# Interface variants of a minibinder against a Nautiliaceae cofactor biosynthesis protein

A leucine on a β-strand of the target lies at the centre of this site, surrounded by side chains from the helices and a loop of a 92-residue minibinder. The target is a dinitrogenase iron-molybdenum cofactor biosynthesis domain-containing protein from Nautiliaceae.

Target sequence: MKIVITSNGEFIGSKFCPHFEECKYLIVYDTKTKLYGARKSPSFNTKNILTLTKFLKQIYIKNIITGKKINDKFFKVFIPTKKDITVEEAIIDFLESYNF

Starting binder: MSRAEEELLELLSSILALVVDDPERVRRYVAELAREVIAAGSADEAAEGVLAGVQAAHAQEPDVVFMVDPERVKELVRRAYRDVMRERGRLQ

Predicted structure:
Amino acid sequence: MKIVITSNGEFIGSKFCPHFEECKYLIVYDTKTKLYGARKSPSFNTKNILTLTKFLKQIYIKNIITGKKINDKFFKVFIPTKKDITVEEAIIDFLESYNF
Amino acid sequence: MSRAEEELLELLSSILALVVDDPERVRRYVAELAREVIAAGSADEAAEGVLAGVQAAHAQEPDVVFMVDPERVKELVRRAYRDVMRERGRLQ
């Protein structure tokens, strides 16, 4: 399963960014392989939510870890319960909730 | 197609989708790399070929910051290669 996590940095140890369309980086994580990649968020400069949602649809990412719900049925959003966490910690939080 | 071959294709698709945004380019790279894995003479040859292919694909993506662990990629490909060869009777 592929998920996207909104991030302040390009590493899994970077700070999780709760601000969906305002984040600087997107971390793409594969839960099966535990591999990840990163890229600059296409919405970072414009802060336009539609720029980001269009991009995520183009790459077929439905599962998102970010700080707010997205008004689009294509996406399944997880909002971490802990504050001031890393991307990796946000992934762990998600995976623990997913097993329920 | 066999279960091991399906798992190889899924693995290659998963890896390339981390470094290539265009789904059509992902499909073309996956098809090419799967053929190279199946044609390889060893698990090590298959793993090095996939890693080189992933790195070449990433070099064409200026906005993607590739953070994939190359040793983990190689280990995953070695396992997939061995599974495919076992099903084909080449690794009894």

The leucine is target Leu35, and a binder loop pairs backbone to backbone with nearby target Ala38 and Lys40. All structures and binding outcomes here are computed, not measured. Each step makes paired replacements in the template, the best binder so far, so their separate effects can only be inferred.

## Step 1. Val65Phe/Leu76Gln

Should Val65Phe/Leu76Gln be adopted, the target is predicted to be held far more weakly. In the template, loop residue Val65 rests against target Glu10 and Ala38, while Leu76 in helix 4 covers target Thr33 and Leu35. The variant cannot be placed reliably. The ring may crowd the paired backbones, or glutamine may suit the nonpolar patch poorly.

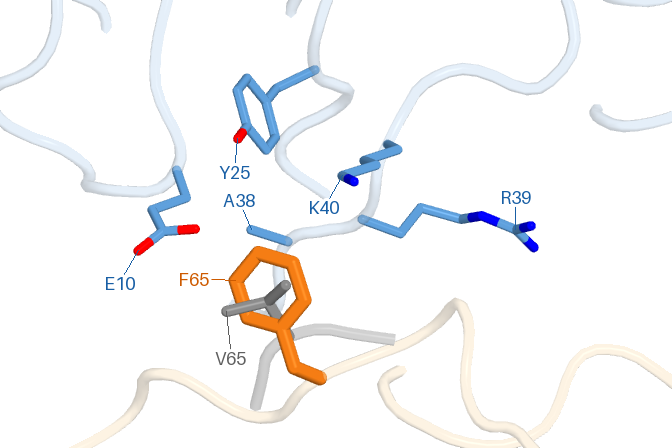
Val65Phe beside target Glu10, Tyr25 and Ala38, with the old side chain gray, the new one orange and target residues blue. Here and below, any dashes link polar atoms that lie close in one sampled model; a bond that most other predictions lack is treated as absent in the text.

## Step 2. Leu11Phe/Ser14Gln

The binder is changed by Leu11Phe/Ser14Gln, and severe impairment of binding is predicted. In binder helix 1, Leu11 only grazes target Thr33, whereas Ser14 hydrogen-bonds to target Asp30. No dependable arrangement emerges for the variant, whose larger side chains may keep the helix from seating.

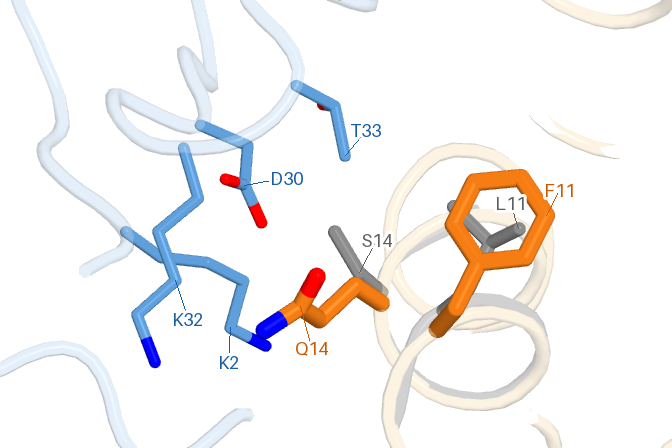
Leu11Phe/Ser14Gln near target Lys2, Asp30, Lys32 and Thr33.

## Step 3. Ser14Glu/Val65Lys

The interaction between the target and the Ser14Glu/Val65Lys variant is expected to suffer greatly. Long, charged side chains replace compact ones facing target Asp30 and Ala38, and the binder's position becomes uncertain. Lysine could in principle pair with target Glu10, so suspicion falls somewhat more on the glutamate.

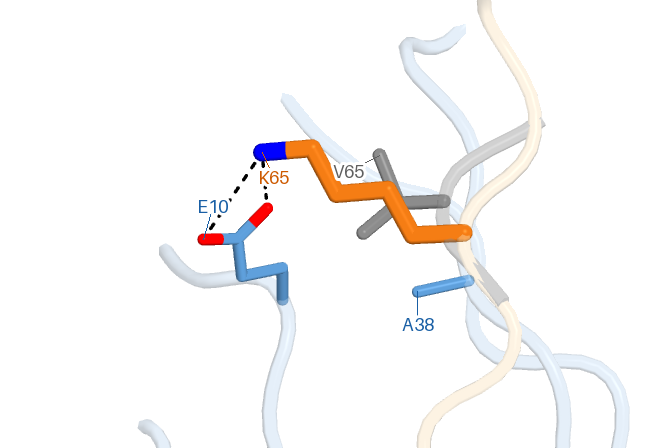
Val65Lys with target Glu10 and Ala38.

## Step 4. Val68Met/Arg72Tyr

With Val68Met/Arg72Tyr, the modelled hold on the target weakens. Both binder positions, in the loop and helix 4 respectively, still touch target Leu35, and tyrosine preserves arginine's hydrogen bond to the target Thr33 backbone. The losses lie elsewhere, including the salt bridge from binder Asp63 to target Arg39, which suggests that the new side chains shift the binder.

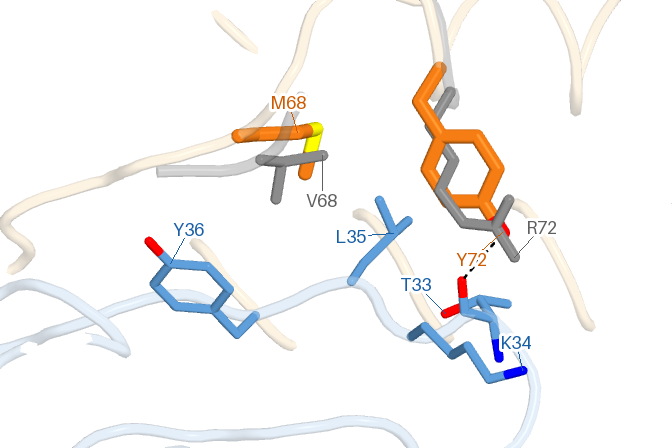
Val68Met/Arg72Tyr along target Thr33 to Tyr36.

## Step 5. Leu18His/Val65Arg

Leu18His/Val65Arg has essentially no net effect on predicted binding, and the template stays. Binder His18 keeps leucine's contacts with target Val28, Leu35 and Tyr36, adding hydrogen bonds to target Lys2 and the Val28 backbone. Binder Arg65 forms a salt bridge with target Glu10. These gains may be cancelled as binder Asp63 releases target Arg39 and Lys40.

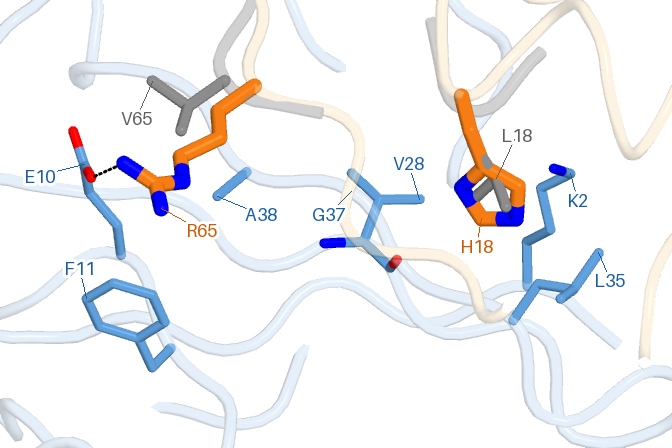
Leu18His/Val65Arg among target Lys2, Glu10, Val28, Leu35 and Ala38.

## Step 6. Val68Tyr/Leu76Val

The computed interaction between the target and the Val68Tyr/Leu76Val variant suffers. Both original side chains lie against target Leu35. The new contacts are uncertain, but enlarging one residue while shortening the other plausibly spoils the fit around that leucine.

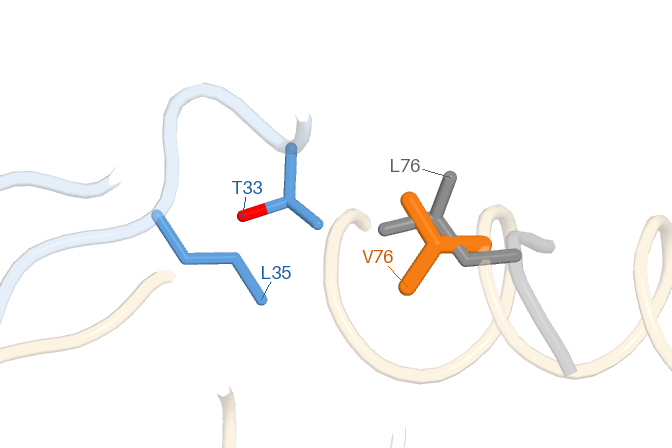
Leu76Val with target Thr33 and Leu35.

## Step 7. Val65Glu/Met67Glu

Should the binder carry Val65Glu/Met67Glu, a much weaker hold is expected. Template Met67 lies against the rings of target Phe11 and Tyr36, and binder Val65 against target Glu10. The variant yields no trustworthy complex, perhaps because it trades nonpolar contact for negative charge beside an acidic residue.

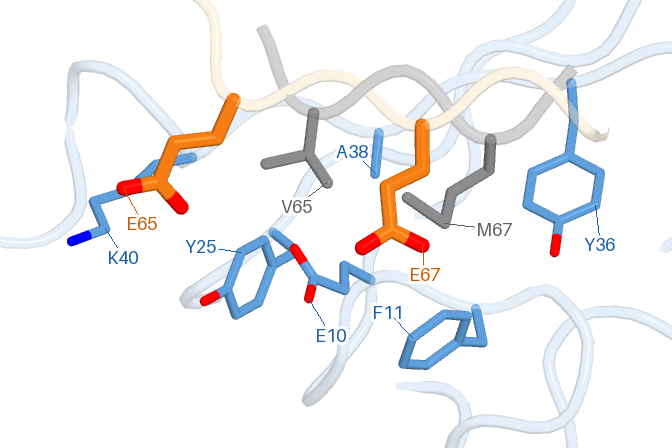
Val65Glu/Met67Glu near target Glu10, Phe11, Tyr36 and Ala38.

## Step 8. Ala17Trp/Leu18Tyr

The binder receives Ala17Trp/Leu18Tyr, and predicted binding is impaired. In the template, Ala17 meets target Lys2, and binder Leu18 nestles among target Val28, Leu35 and Tyr36. The variant's placement is unresolved. This face of helix 1 may lack room for two large rings.

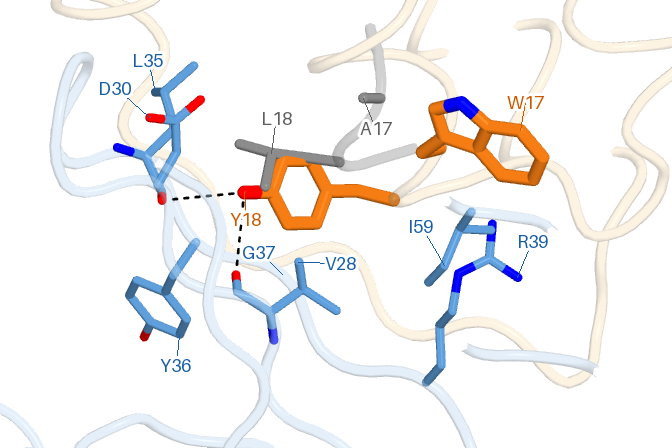
Ala17Trp/Leu18Tyr with target Val28, Leu35, Tyr36 and Ile59.

## Step 9. Ser14Glu/Asp69Trp

The interaction with the Ser14Glu/Asp69Trp variant is predicted to suffer heavily. Binder Asp69 only brushes target Leu35, while binder Ser14 bonds to target Asp30, and no reliable new contacts can be read. Glutamate at 14 is shared with step 3, making it the likelier cause, though tryptophan may contribute.

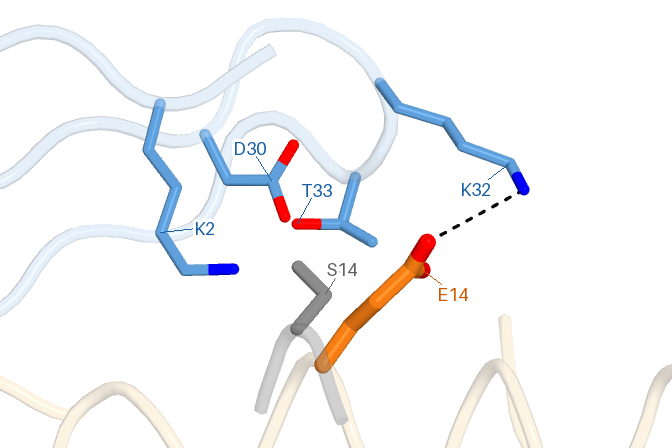
Ser14Glu near target Lys2, Asp30, Lys32 and Thr33.

## Step 10. Ser14Asp/Val68Pro

Should Ser14Asp/Val68Pro be adopted, the target is predicted to be held more tightly, and this variant becomes the template. Binder Asp14 exchanges serine's hydrogen bond for salt bridges with target Lys2 and Lys32, despite the like charge of target Asp30 nearby. Its shorter reach may explain why it fares better than glutamate.

Binder Pro68 retains contact with target Leu35 and may stiffen the loop, where binder Phe66 gains a backbone hydrogen bond to target Ala38. Either replacement could account for the gain.

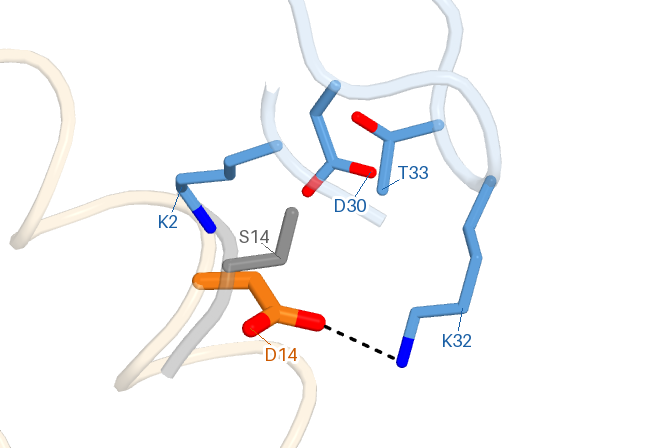
Ser14Asp near target Lys2, Asp30, Lys32 and Thr33.

## Step 11. Pro62Lys/Phe66Glu

The new template is changed by Pro62Lys/Phe66Glu, with little net effect on computed binding, so neither replacement is kept. Binder position 62 stays at the fringe of target Lys40. Binder Glu66 loses the ring's contact with target Tyr36 and approaches the like-charged target Glu10, yet keeps the backbone bond to target Ala38. The ring thus appears dispensable.

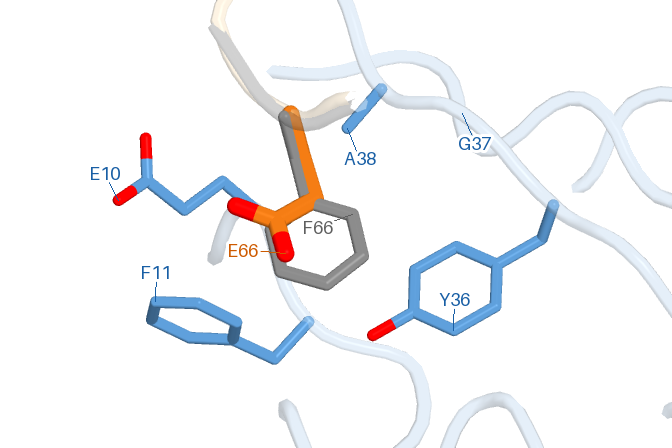
Phe66Glu with target Glu10, Phe11, Tyr36 and Ala38.

## Step 12. Ala17Tyr/Leu18Tyr

The modelled interaction with the Ala17Tyr/Leu18Tyr variant suffers badly. Template Ala17 now scarcely reaches target Lys2, whereas binder Leu18 contacts target Lys2, Val28, Leu35 and Tyr36. As in step 8, no settled complex results. Histidine is accommodated at 18 in step 5, so bulk seems a likelier problem than polarity.

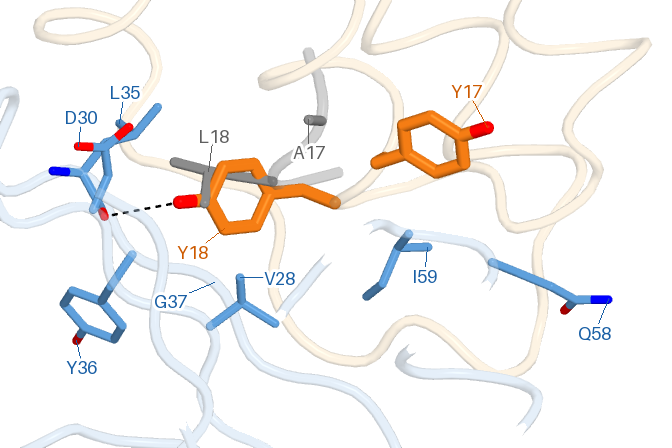
Ala17Tyr/Leu18Tyr with target Val28, Leu35, Tyr36 and Ile59.

## Step 13. Phe66Trp/Pro68Asp

With Phe66Trp/Pro68Asp, the target is expected to be held about equally tightly, and the template stands. Binder Trp66 touches target Phe11 but gives up the backbone bond to target Ala38, and binder residue 68 moves from target Leu35 to Tyr36. A new backbone hydrogen bond from binder Leu18 to target Arg39 may help compensate.

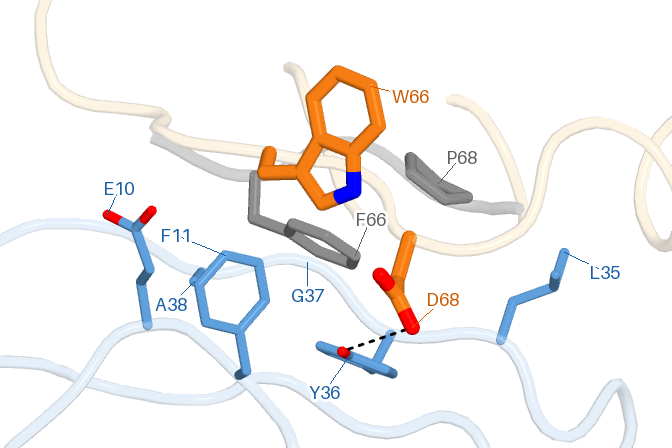
Phe66Trp/Pro68Asp beside target Phe11, Leu35, Tyr36 and Ala38.

## Step 14. Leu11Lys/Phe66Ile

Leu11Lys/Phe66Ile brings a large predicted impairment. The template's contacts explain little, since binder Leu11 hardly meets target Thr33 and position 66 accepts quite different residues. The variant's own geometry is doubtful. Branched isoleucine might distort the loop, or the new lysine might be repelled by target Lys32.

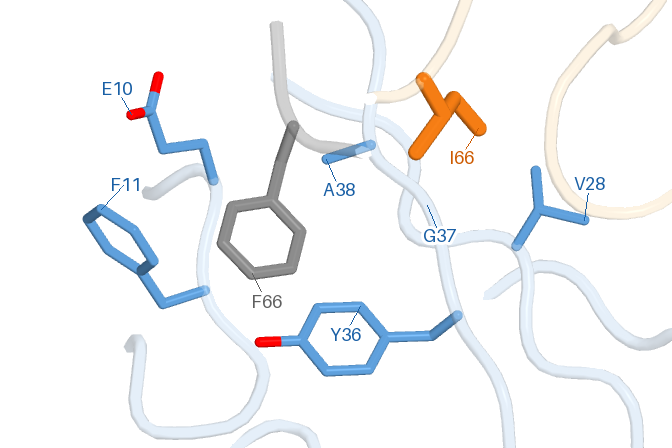
Phe66Ile, overlaid on the template's pose, with target Phe11, Tyr36 and Ala38.

## Step 15. Asp21Thr/Asp69Met

The predicted interaction with the Asp21Thr/Asp69Met variant is largely unaffected, and the pair is not carried forward. Binder Thr21 reduces a salt bridge with target Arg39 to a hydrogen bond and leaves target Phe55. Binder Met69 settles against target Leu35 and Tyr36, possibly repaying that loss with nonpolar contact.

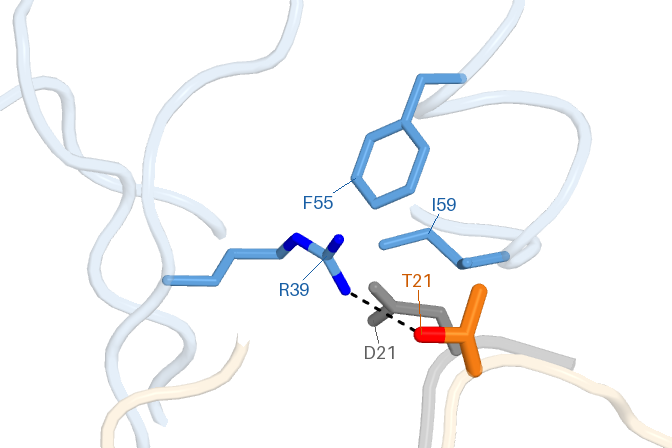
Asp21Thr with target Arg39, Phe55 and Ile59.

## Step 16. Ala17Tyr/Pro68Ala

Should Ala17Tyr/Pro68Ala be introduced, a weaker hold is predicted. Binder Tyr17 merely skims target Lys2 and Arg39, and its neighbour Leu18 loses contact with that lysine. Binder Ala68 leaves target Leu35 for target Tyr36, gaining a backbone hydrogen bond. That bond may not offset lost packing or a looser loop.

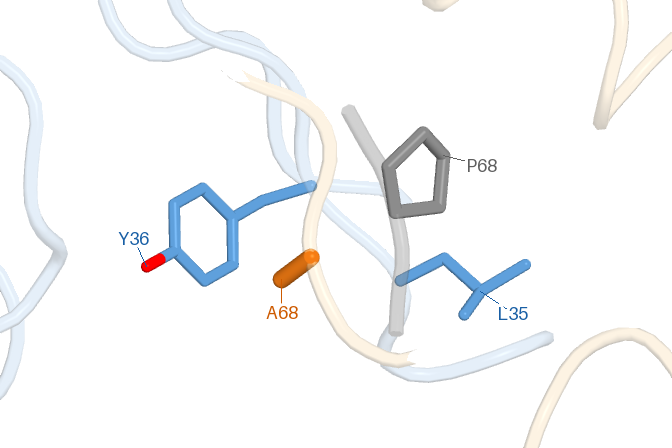
Pro68Ala with target Leu35 and Tyr36.

## Step 17. Val30Ala/Phe66Ser

The binder is changed by Val30Ala/Phe66Ser. Enhanced binding is predicted, and the variant becomes the template. Binder Ser66 sheds the ring's contacts with target Phe11 and Tyr36, but keeps the backbone pairing with target Ala38 and adds a side-chain hydrogen bond to the same backbone. A small hydroxyl may suit this exposed strand edge.

Binder residue 30, in helix 2, makes no lasting target contact in either form. Trimming it might let the helices resettle, as binder Ile15 now reaches target Leu35, so serine cannot take sole credit.

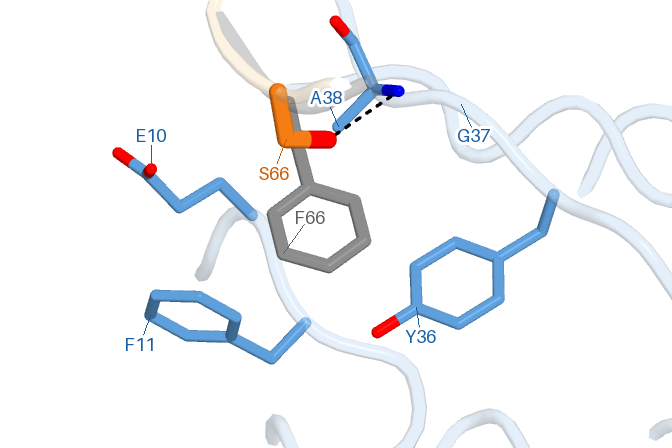
Phe66Ser with target Glu10, Phe11, Tyr36 and Ala38.

## Step 18. Pro62Asp/Val65Asn

The interaction with the Pro62Asp/Val65Asn variant is computed to suffer greatly. Template Val65 fits among target Glu10, Tyr25, Ala38 and Lys40. Asparagine makes only glancing contact and loses the backbone bond to target Ala38, while binder Asp62 has no stable partner. Valine's preference for extended backbones may support the pairing, although removing proline could also loosen the loop.

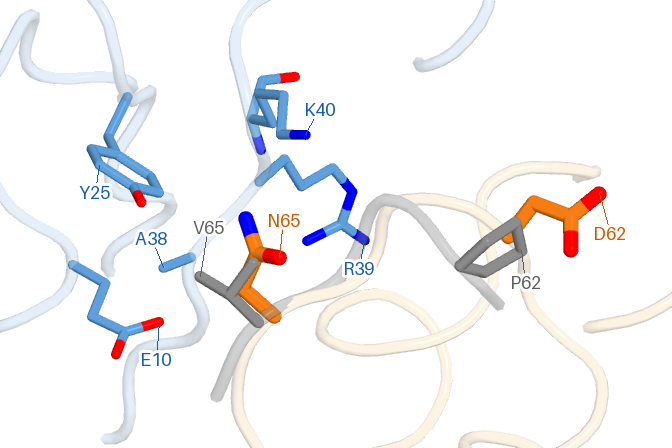
Pro62Asp/Val65Asn near target Glu10, Tyr25, Ala38 and Lys40.

## The best design and the target's preferences

The best design is the template from step 17. It carries Ser14Asp/Val30Ala/Phe66Ser/Val68Pro, ranks far above the start in predicted binding, and has a confidently modelled interface.

Final binder: MSRAEEELLELLSDILALVVDDPERVRRYAAELAREVIAAGSADEAAEGVLAGVQAAHAQEPDVVSMPDPERVKELVRRAYRDVMRERGRLQ

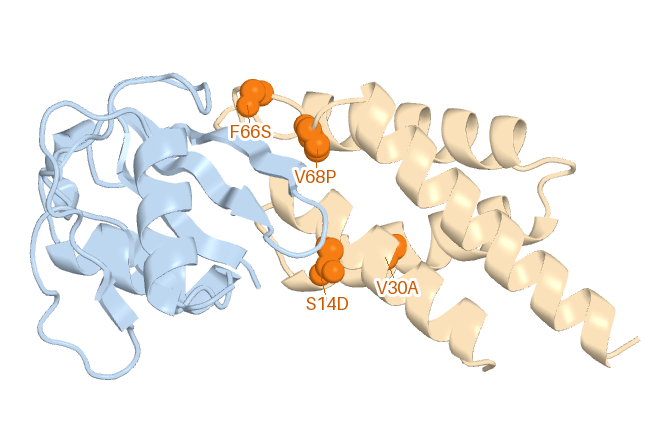
The final complex, with the target pale blue, the binder pale orange and side chains that differ from the start as orange spheres.

The predictions favor a nonpolar enclosure of target Leu35 by binder Ile15, Leu18, Pro68, Val73 and Leu76, completed by Arg72, which also bonds to the target Thr33 backbone. Acidic residues flank it: binder Asp14 meets target Lys2 and Lys32, binder Glu10 also meets target Lys32, and binder Asp21 meets target Arg39. The binder loop pairs with the backbone of target Ala38 and Lys40 through Asp63, a compact Val65 and a small, polar Ser66.

With the caveat that every replacement has a partner, the predictions disfavor glutamate or glutamine at binder position 14, large rings at 17 and 18, and shorter or polar residues at 76. At 65, variants with phenylalanine, lysine, glutamate or asparagine all fare far worse, and only the one with arginine holds level. Overall, they favor side chains that add a polar bond while leaving the backbone pairing and the fit around target Leu35 intact.